Substitutions in an antibody against a DUF3572 domain-containing protein

The surface this antibody covers is mostly helical, with leucines and alanines lying among charged and polar side chains. It belongs to a DUF3572 domain-containing protein from Alphaproteobacteria. All structures and binding effects described here are predicted by computation, and none is measured.

Target sequence: MREQGRARDNGPCMVRPDPAPDPETLALMALAYIAGDSDLLERFLALSGLDLEGLKARAQDPNLLGAILDFLLAHEPDLMAFASHSQVLPESIAAARRKLPGAAIID

Starting antibody Fv: VH: QVQLQQSGAELVKPGASVKLSCKASGYTFTIFYMYWVKQRPGQGLEWIGEIDPKNGETNFNEKFKSKATLTVDKSSSTAYMQLSSLTSEDSAVYYCTRHLFLAYWGQGTLVTVSA VL: DIQMTQSPASLSVSVGETVTITCRASENIIIFLAWYQQKQGKSPQLLVYAGNNLADGVPSRFSGSGSGTQYSLKINSLQSEDFGSYYCQHDLKSPVTFGGGTKLEIK

The two are predicted to dock like this:
């Protein structure tokens, strides 16, 4: 069901990847993933210069949400682990990043 | 491994003060807030407050603002809670726990206030 | 202050049954909702973080769901070791609050 679509024909399109979550939802899923891993959270806070109160206060700020995705996109093992955990394609994460406002690269 | 080791049980008289400790290990102490939580026997969990170990800033549940004082010692990675003017309502188990999403809890310190 | 309303307060069920515990927040808590299990005489243990993420080592019969202000913890195929107390908690902003708790007793 999550496989790429095929060349078009008249057959039914039964194999379709599920739509990726919207960019804000995907970034919140990424925040949740980072927050559940002590080492990731420590590294993100250190790189972003935020404390935990600042992170929570900005959880719906699209600029922070973009920075969260940048953090994962900057390190392929973290990106792949999140993608696997959340059952989304890594390409969908990159696409979501482009739809959020520009943020500083954290890594 | 992350560990939070709390000080031992306390038996104290009404009106006294007690200072509880929570020694942290296995992570960078100054990055994560420390929470303190109260649980009276057979009752639920109540958040007392938090302290940012980096700068010592605190936030409290209003109910506990005049009861509890939170401090840290960065050099020993230890958080402290002092409870003042103790009454029987302060008899409870007190936990320290590390923010965010409280995956790490101390073992709890039983405080018994008895005449 | 954000109020967490948890129900039911107690529940008596048989091994093998499915249990649902609910928690309502008085405001949108974004992703800052967690569930804890506490066995008598022990510290609370994290079950679910950020609404629907299982903590490490938690059996897959546990699941969290919900968003915004409405959240549920579900235990499928209840086991005898699942008895104890369950708490929801928001961690969006100070003051942090817990739900009133649910005591789960095995019939």
């Amino acid at each position: 069901m999550r496989e790429q679509g095929r060349a078009r024909d008249n057959g039914p399109c039964m194999v379709r990847p599920d739509p990726a979550p919207d960019p804000e939802t995907l970034a919140l899923m990424a925040l949740a993933y980072i927050a559940g891993d002590s080492d990731l959270l420590e590294r993100f806070l250190a790189l972003s210069g935020l404390d935990l109160e600042g992170l929570k206060a900005r959880a719906q700020d699209p600029n922070l949400l973009g920075a969260i995705l940048d953090f994962l996109l900057a390190h392929e093992p973290d990106l792949m682990a999140f993608a696997s955990h959340s059952q989304v394609l890594p390409e969908s994460i990159a696409a979501a990043r482009r739809k959020l406002p520009g943020a500083a690269i954290i890594d | 491994q992350v560990q939070l080791q709390q000080s031992g049980a306390e038996l104290v008289k009404p009106g006294a003060s007690v200072k509880l400790s929570c020694k942290a290990s296995g992570y960078t102490f100054t990055i994560f807030y420390m929470y303190w939580v109260k649980q009276r026997p057979g009752q639920g969990l109540e958040w007392i407050g938090e302290i940012d170990p980096k700068n010592g800033e605190t936030n409290f549940n209003e109910k506990f603002k005049s009861k509890a004082t939170l401090t840290v010692d960065k050099s020993s990675s230890t958080a402290y809670m002092q409870l003042s003017s103790l009454t029987s309502e302060d008899s409870a188990v007190y936990y320290c726990t590390r923010h965010l999403f409280l995956a790490y809890w101390g073992q709890g310190t039983l405080v018994t206030v008895s005449a | 202050d954000i109020q967490m309303t948890q129900s039911p307060a107690s529940l008596s069920v048989s091994v093998g049954e499915t249990v649902t515990i609910t928690c309502r927040a008085s405001e949108n808590i974004i992703i800052f909702l967690a569930w804890y299990q506490q066995k008598q005489g022990k510290s609370p243990q994290l079950l679910v973080y950020a609404g629907n993420n299982l903590a490490d080592g938690v059996p897959s019969r546990f699941s969290g769901s919900g968003s915004g202000t409405q959240y549920s913890l579900k235990i499928n195929s209840l086991q005898s070791e699942d008895f104890g107390s369950y708490y929801c908690q928001h961690d969006l902003k100070s003051p942090v609050t817990f739900g009133g708790g649910t005591k789960l007793e095995i019939k």

Heavy-chain residues carry the prefix H:, light-chain residues L:, and target residues none. Numbering is sequential along each chain. Each step modifies the running best, initially the starting design, and is compared with it.

What happens when H:Y35H is combined with L:F32L? Predicted affinity decreases sharply, and no reliable pose emerges. Beforehand, H:Tyr35 only grazes Lys56, while L:Phe32 in CDR-L1 rests against Lys56 and Ala59. Leucine may be a poor replacement for that broad ring, though either substitution could be responsible.

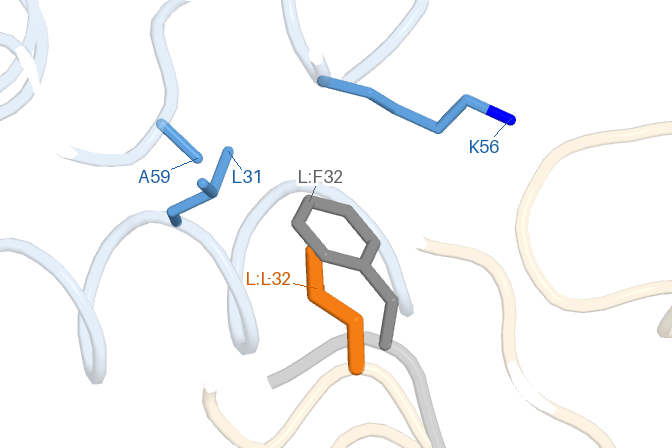
L:F32L, overlaid on the starting pose near Leu31, Lys56 and Ala59, with the old side chain gray, the new one orange and target residues blue. Only one of the repeated predictions is pictured each time, with dashes for its possible hydrogen bonds; the description keeps to bonds found in a majority of the models.

How do H:D52E and H:H99F affect the complex? They are predicted to destabilize it. In CDR-H3, phenylalanine keeps the histidine's packing against Leu52 and Lys56 but cannot make its hydrogen bond to Lys56. In CDR-H2, glutamate leaves a negative charge near Asp51, as aspartate did. H:Phe32 gains contact with Ser38, evidently without making up the difference.

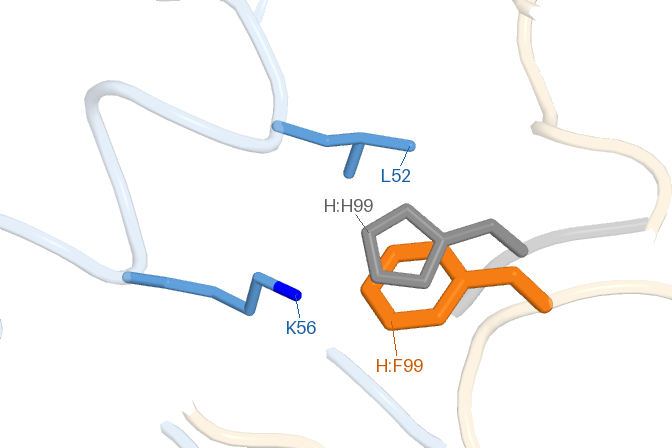
H:H99F beside Leu52 and Lys56.

What follows from H:L100Y with L:F32R? The modelled interaction gets much weaker, and the antibody cannot be placed with confidence. H:Leu100 originally touches Ala35, where tyrosine may be too bulky. Arginine at L:32 would put a positive charge where a ring lay against the positive Lys56. Both explanations remain conjecture.

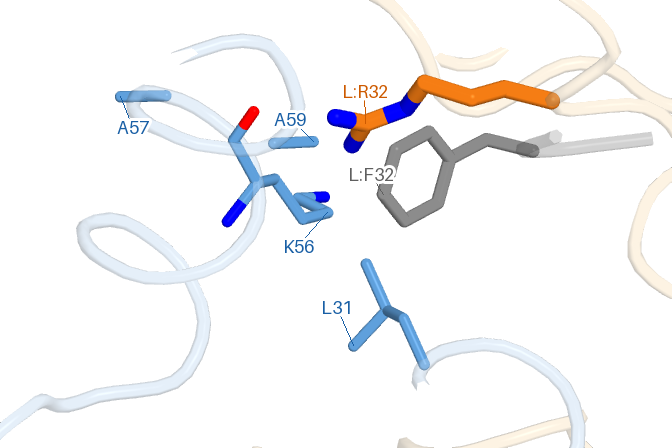
L:F32R, overlaid on the starting pose near Leu31, Lys56, Ala57 and Ala59.

What does H:Y33D do in CDR-H1? Predicted affinity stays about level, and the running best stands. The tyrosine lies against Glu53, whereas aspartate makes no lasting contact, and neighbouring H:Phe32 loses touch with Leu52. The tyrosine ring therefore seems dispensable.

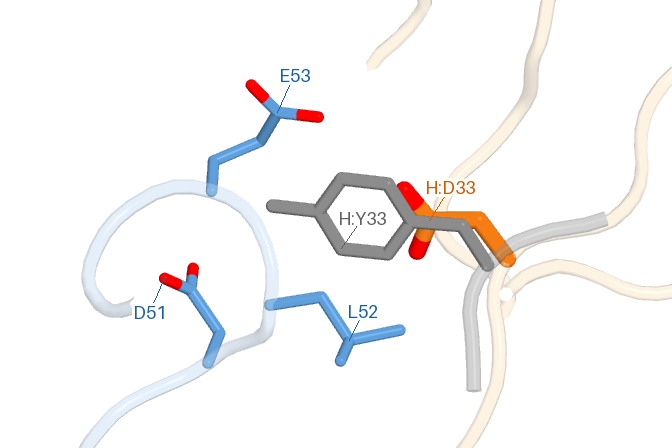
H:Y33D near Asp51, Leu52 and Glu53.

And H:Y33Q together with H:A103M? This pair is predicted to boost binding and becomes the running best. Glutamine merely brushes Leu52 and Glu53. In CDR-H3, methionine reaches Gly36, with which alanine had no steady contact. Glycine leaves the helix backbone exposed, so a long, flexible side chain could plausibly settle there, but this step does not separate the two substitutions.

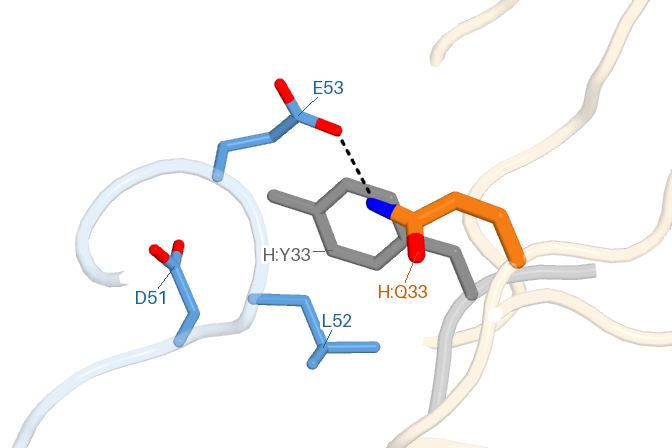
H:Y33Q near Asp51, Leu52 and Glu53.

How does the design respond to H:T28R and L:F32L? Predicted affinity falls steeply, leaving no trustworthy pose. H:Thr28 in CDR-H1 had hydrogen-bonded to Glu42 through both backbone and side chain. Arginine might seem a natural partner for glutamate, but it arrives with the loss of the ring against Lys56 and Ala59. Every replacement of L:Phe32 so far has accompanied an uncertain pose, which suggests that the ring matters.

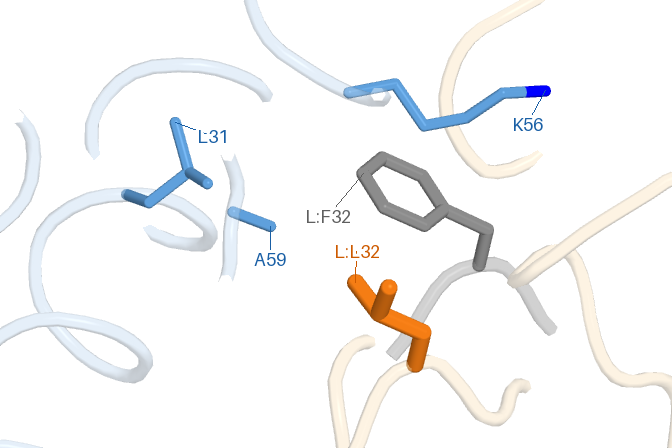
L:F32L beside Leu31, Lys56 and Ala59.

What is the effect of H:F32L with L:Y49G? The modelled interaction gets weaker. H:Phe32 in CDR-H1 nestles against Leu41, Glu42 and Leu52, while leucine only skims the target's leucines. Glycine removes the framework tyrosine's contact with Gly36, and L:Ala50 comes away from Ala32. Both substitutions shrink the surface in contact, a likely reason for the decline.

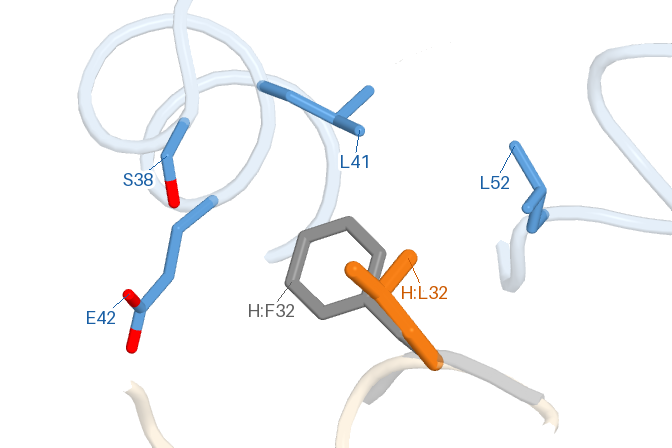
H:F32L among Ser38, Leu41, Glu42 and Leu52.

Where do L:I30L and L:N53Q lead? Together they are predicted to diminish binding. L:Ile30 in CDR-L1 touches Leu28, Ala59 and Gln60, but leucine retains only Gln60, despite being the same size. In CDR-L2, glutamine preserves the asparagine's hydrogen bond to His85. The visible loss is thus at L:30, where branching may matter.

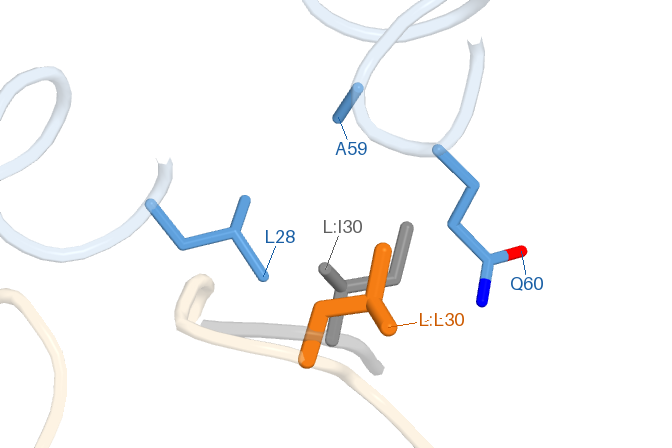
L:I30L beside Leu28, Ala59 and Gln60.

What about H:Y35K alone? Predicted affinity decreases. The tyrosine's faint contact with Lys56 disappears, and lysine finds no steady partner. So small a contact hardly explains the result. A positive charge near Lys56 may be unfavorable, or the ring may support the surrounding loops.

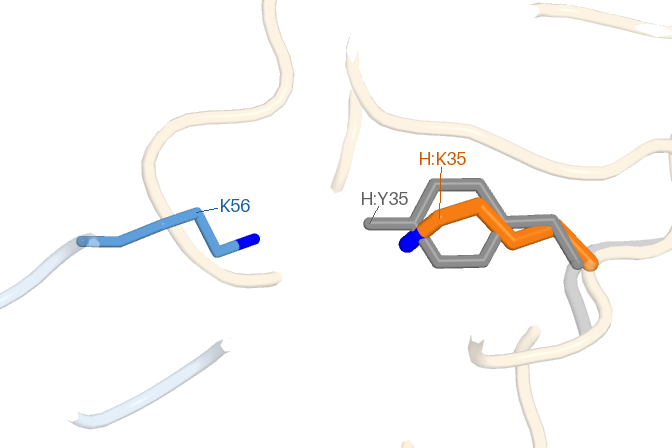
H:Y35K near Lys56.

How do H:H99M and L:I29V fare? The pair is predicted to stabilize the complex, and both substitutions are carried forward. Methionine packs against Leu52 and Lys56 without the histidine's hydrogen bond, so that bond appears unnecessary. Its flexible chain may fit there better than a ring. Neither isoleucine nor valine at L:29 steadily touches the target, though an indirect contribution through CDR-L1 is possible.

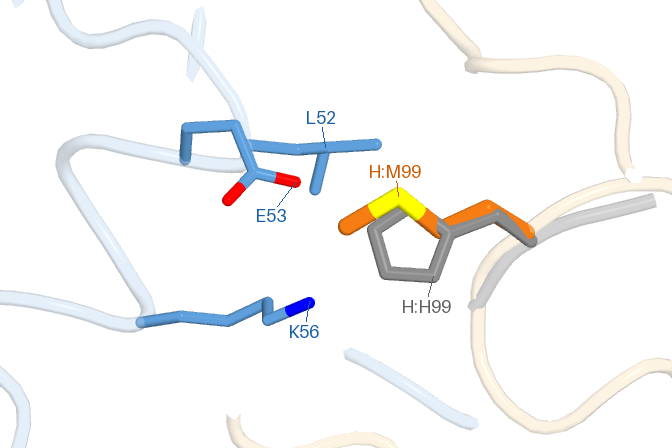
H:H99M beside Leu52, Glu53 and Lys56.

What comes of H:M103Q with L:N53Q? The modelled interaction weakens. Glutamine at H:103 scarcely reaches Gly36, which methionine covered, perhaps because a polar amide suits that spot less well. The hydrogen bond from L:53 to His85 again survives. Even so, L:N53Q has now appeared in two weaker predictions and cannot be assumed harmless.

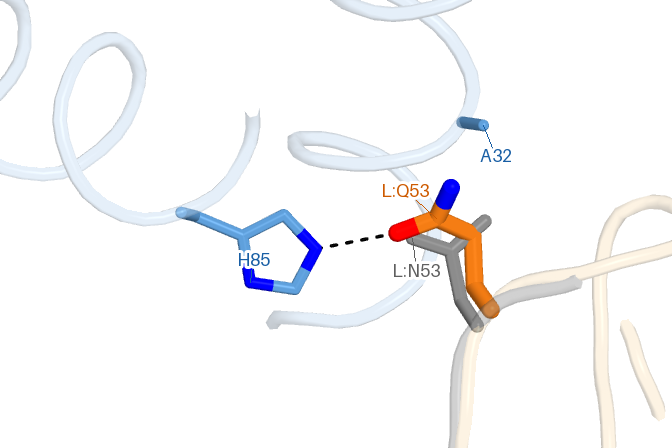
L:N53Q near Ala32 and His85.

What changes with H:M103W and L:Y49L? They are predicted to diminish binding greatly. Tryptophan still lies against Gly36, but leucine at L:49 trades the tyrosine's packing there for glancing contacts with Ala32 and Gly36. L:Ile30 loses Ala59, while H:Thr28 gains a backbone hydrogen bond to Glu42. The bulky tryptophan, the missing tyrosine or both may shift how the antibody sits.

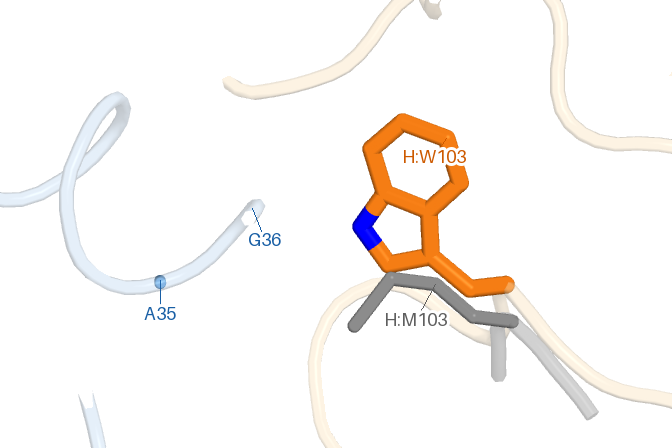
H:M103W beside Ala35 and Gly36.

How does L:I30T behave on its own? It is predicted to destabilize the complex. Like leucine earlier, threonine keeps Gln60 and gives up Leu28 and Ala59. Threonine shares isoleucine's branching close to the backbone but is shorter and polar, so this site seems to need both the shape and the nonpolar reach of isoleucine.

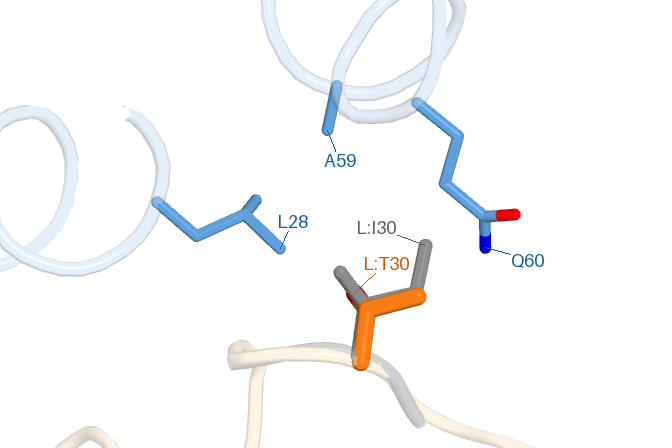
L:I30T beside Leu28, Ala59 and Gln60.

What results from H:F32M with L:K93L? Predicted affinity decreases by a wide margin. Methionine holds on to Leu41 and Leu52 but loses the ring's contact with Glu42. In CDR-L3, leucine gives up the lysine's light touch on Lys56. Elsewhere, H:Leu100 gains Leu52 and L:Ile30 loses Ala59. As with H:F32L, a flat ring may fill the site better, although these modest changes do not fully explain so large a drop.

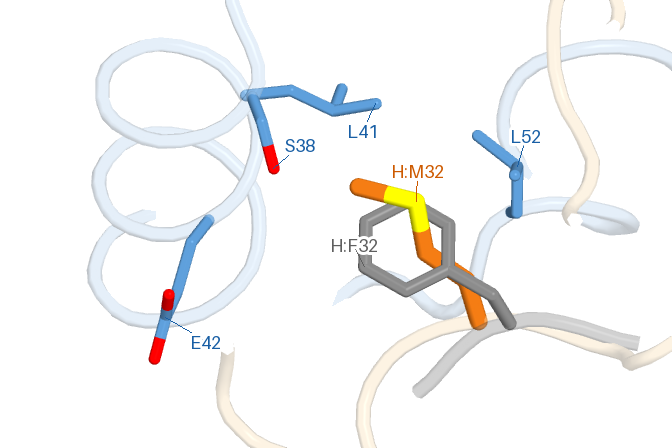
H:F32M among Ser38, Leu41, Glu42 and Leu52.

What does H:I31F do in CDR-H1? The modelled interaction gets stronger, making this the running best. At this stage isoleucine touches only Glu42, whereas phenylalanine extends along the helix to Leu45 and Ala46 as well. H:Thr28 also gains a backbone hydrogen bond to Glu42, and H:Tyr104 meets Ser38. The benefit belongs to this single substitution and probably comes from covering more nonpolar surface.

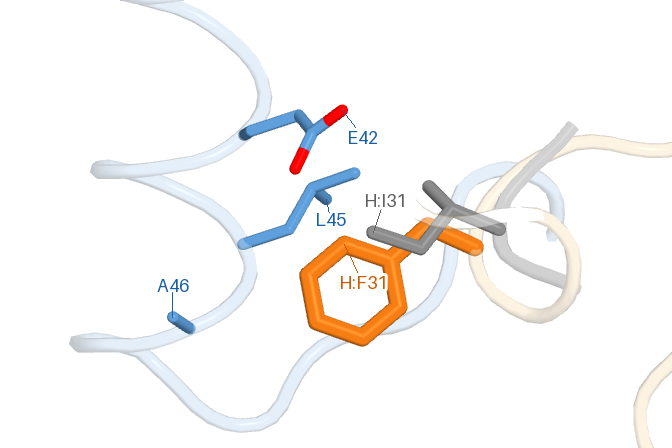
H:I31F beside Glu42, Leu45 and Ala46.

How does the complex take H:Y104G with L:D91S? It is predicted to be strongly destabilized. In CDR-L3, serine keeps the backbone hydrogen bond to Lys56 but lacks the charge for aspartate's salt bridge. In CDR-H3, glycine forfeits the tyrosine's contact with Ser38. L:Ile30 also loses Leu28, while H:Leu100 gains Leu52. The lost charge pair is a plausible cause, though the missing ring may share the blame.

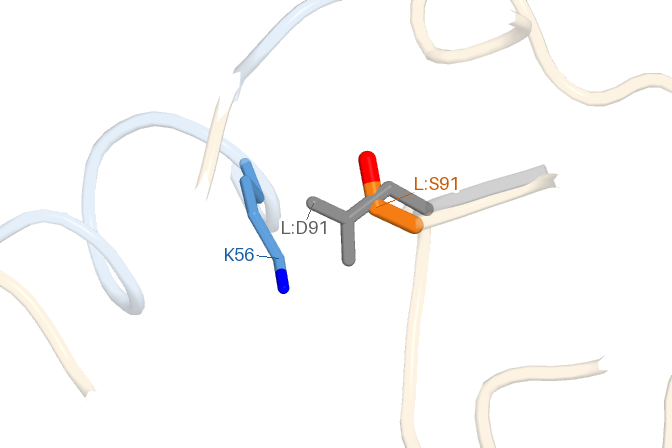
L:D91S beside Lys56.

What happens with H:M99E? Predicted affinity is essentially unchanged, so methionine stays. Glutamate keeps the contact with Leu52 and replaces packing on Lys56 with a salt bridge. H:Tyr35 gains a hydrogen bond to Lys56, and H:Leu100 reaches Leu52. However, the new negative charge sits close to Glu53, and repulsion may cancel these gains.

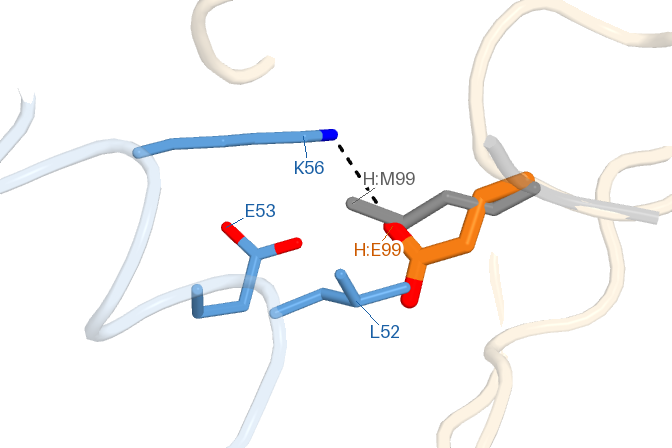
H:M99E beside Leu52, Glu53 and Lys56.

What is the outcome of L:Y49L with L:D91G? The modelled interaction becomes far weaker, and no dependable pose is found. The pair removes the tyrosine lying on Gly36 and the aspartate paired with Lys56. Every replacement at either position has accompanied a weaker prediction, always alongside another substitution, so their separate costs remain unknown.

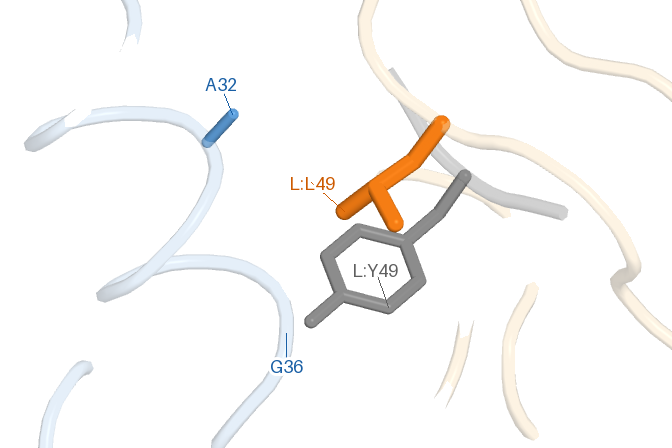
L:Y49L near Ala32 and Gly36.

The best design overall is the one reached with H:I31F, which also carries H:Y33Q, H:H99M, H:A103M and L:I29V. Its interface is modelled with confidence, and its predicted affinity is far higher than that of the starting design.

Final antibody Fv: VH: QVQLQQSGAELVKPGASVKLSCKASGYTFTFFQMYWVKQRPGQGLEWIGEIDPKNGETNFNEKFKSKATLTVDKSSSTAYMQLSSLTSEDSAVYYCTRMLFLMYWGQGTLVTVSA VL: DIQMTQSPASLSVSVGETVTITCRASENVIIFLAWYQQKQGKSPQLLVYAGNNLADGVPSRFSGSGSGTQYSLKINSLQSEDFGSYYCQHDLKSPVTFGGGTKLEIK

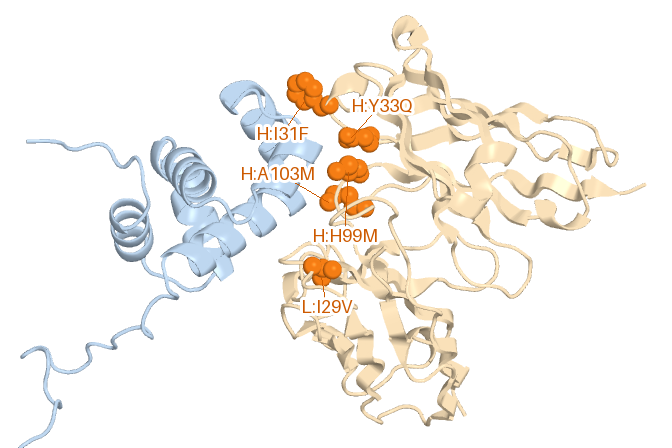
The whole final complex, with the target pale blue, the antibody pale orange and side chains that differ from the start as orange spheres.

The predictions favor broad, well-fitted nonpolar contact on this target, most clearly phenylalanine at H:31 over Glu42, Leu45 and Ala46, and isoleucine at L:30 against Leu28, Ala59 and Gln60. Paired substitutions give less direct support for rings at H:32 on Leu41, Glu42 and Leu52, at L:32 on Lys56 and Ala59, at L:49 on Gly36 and at H:104 on Ser38. Flexible methionine suits H:103 over Gly36 and H:99 between Leu52 and Lys56, where glutamate does about as well.

Among polar contacts, the predictions favor keeping L:Asp91 paired with Lys56. The final model also retains hydrogen bonds from H:Thr28 to Glu42, H:Arg98 to Ser38 and L:Asn53 to His85, whose individual worth is untested. The predictions argue against trimming the contacting rings, apart from the dispensable H:Tyr33, and against placing positive charge near Lys56. Added negative charge there offers no predicted gain when it also approaches Glu53.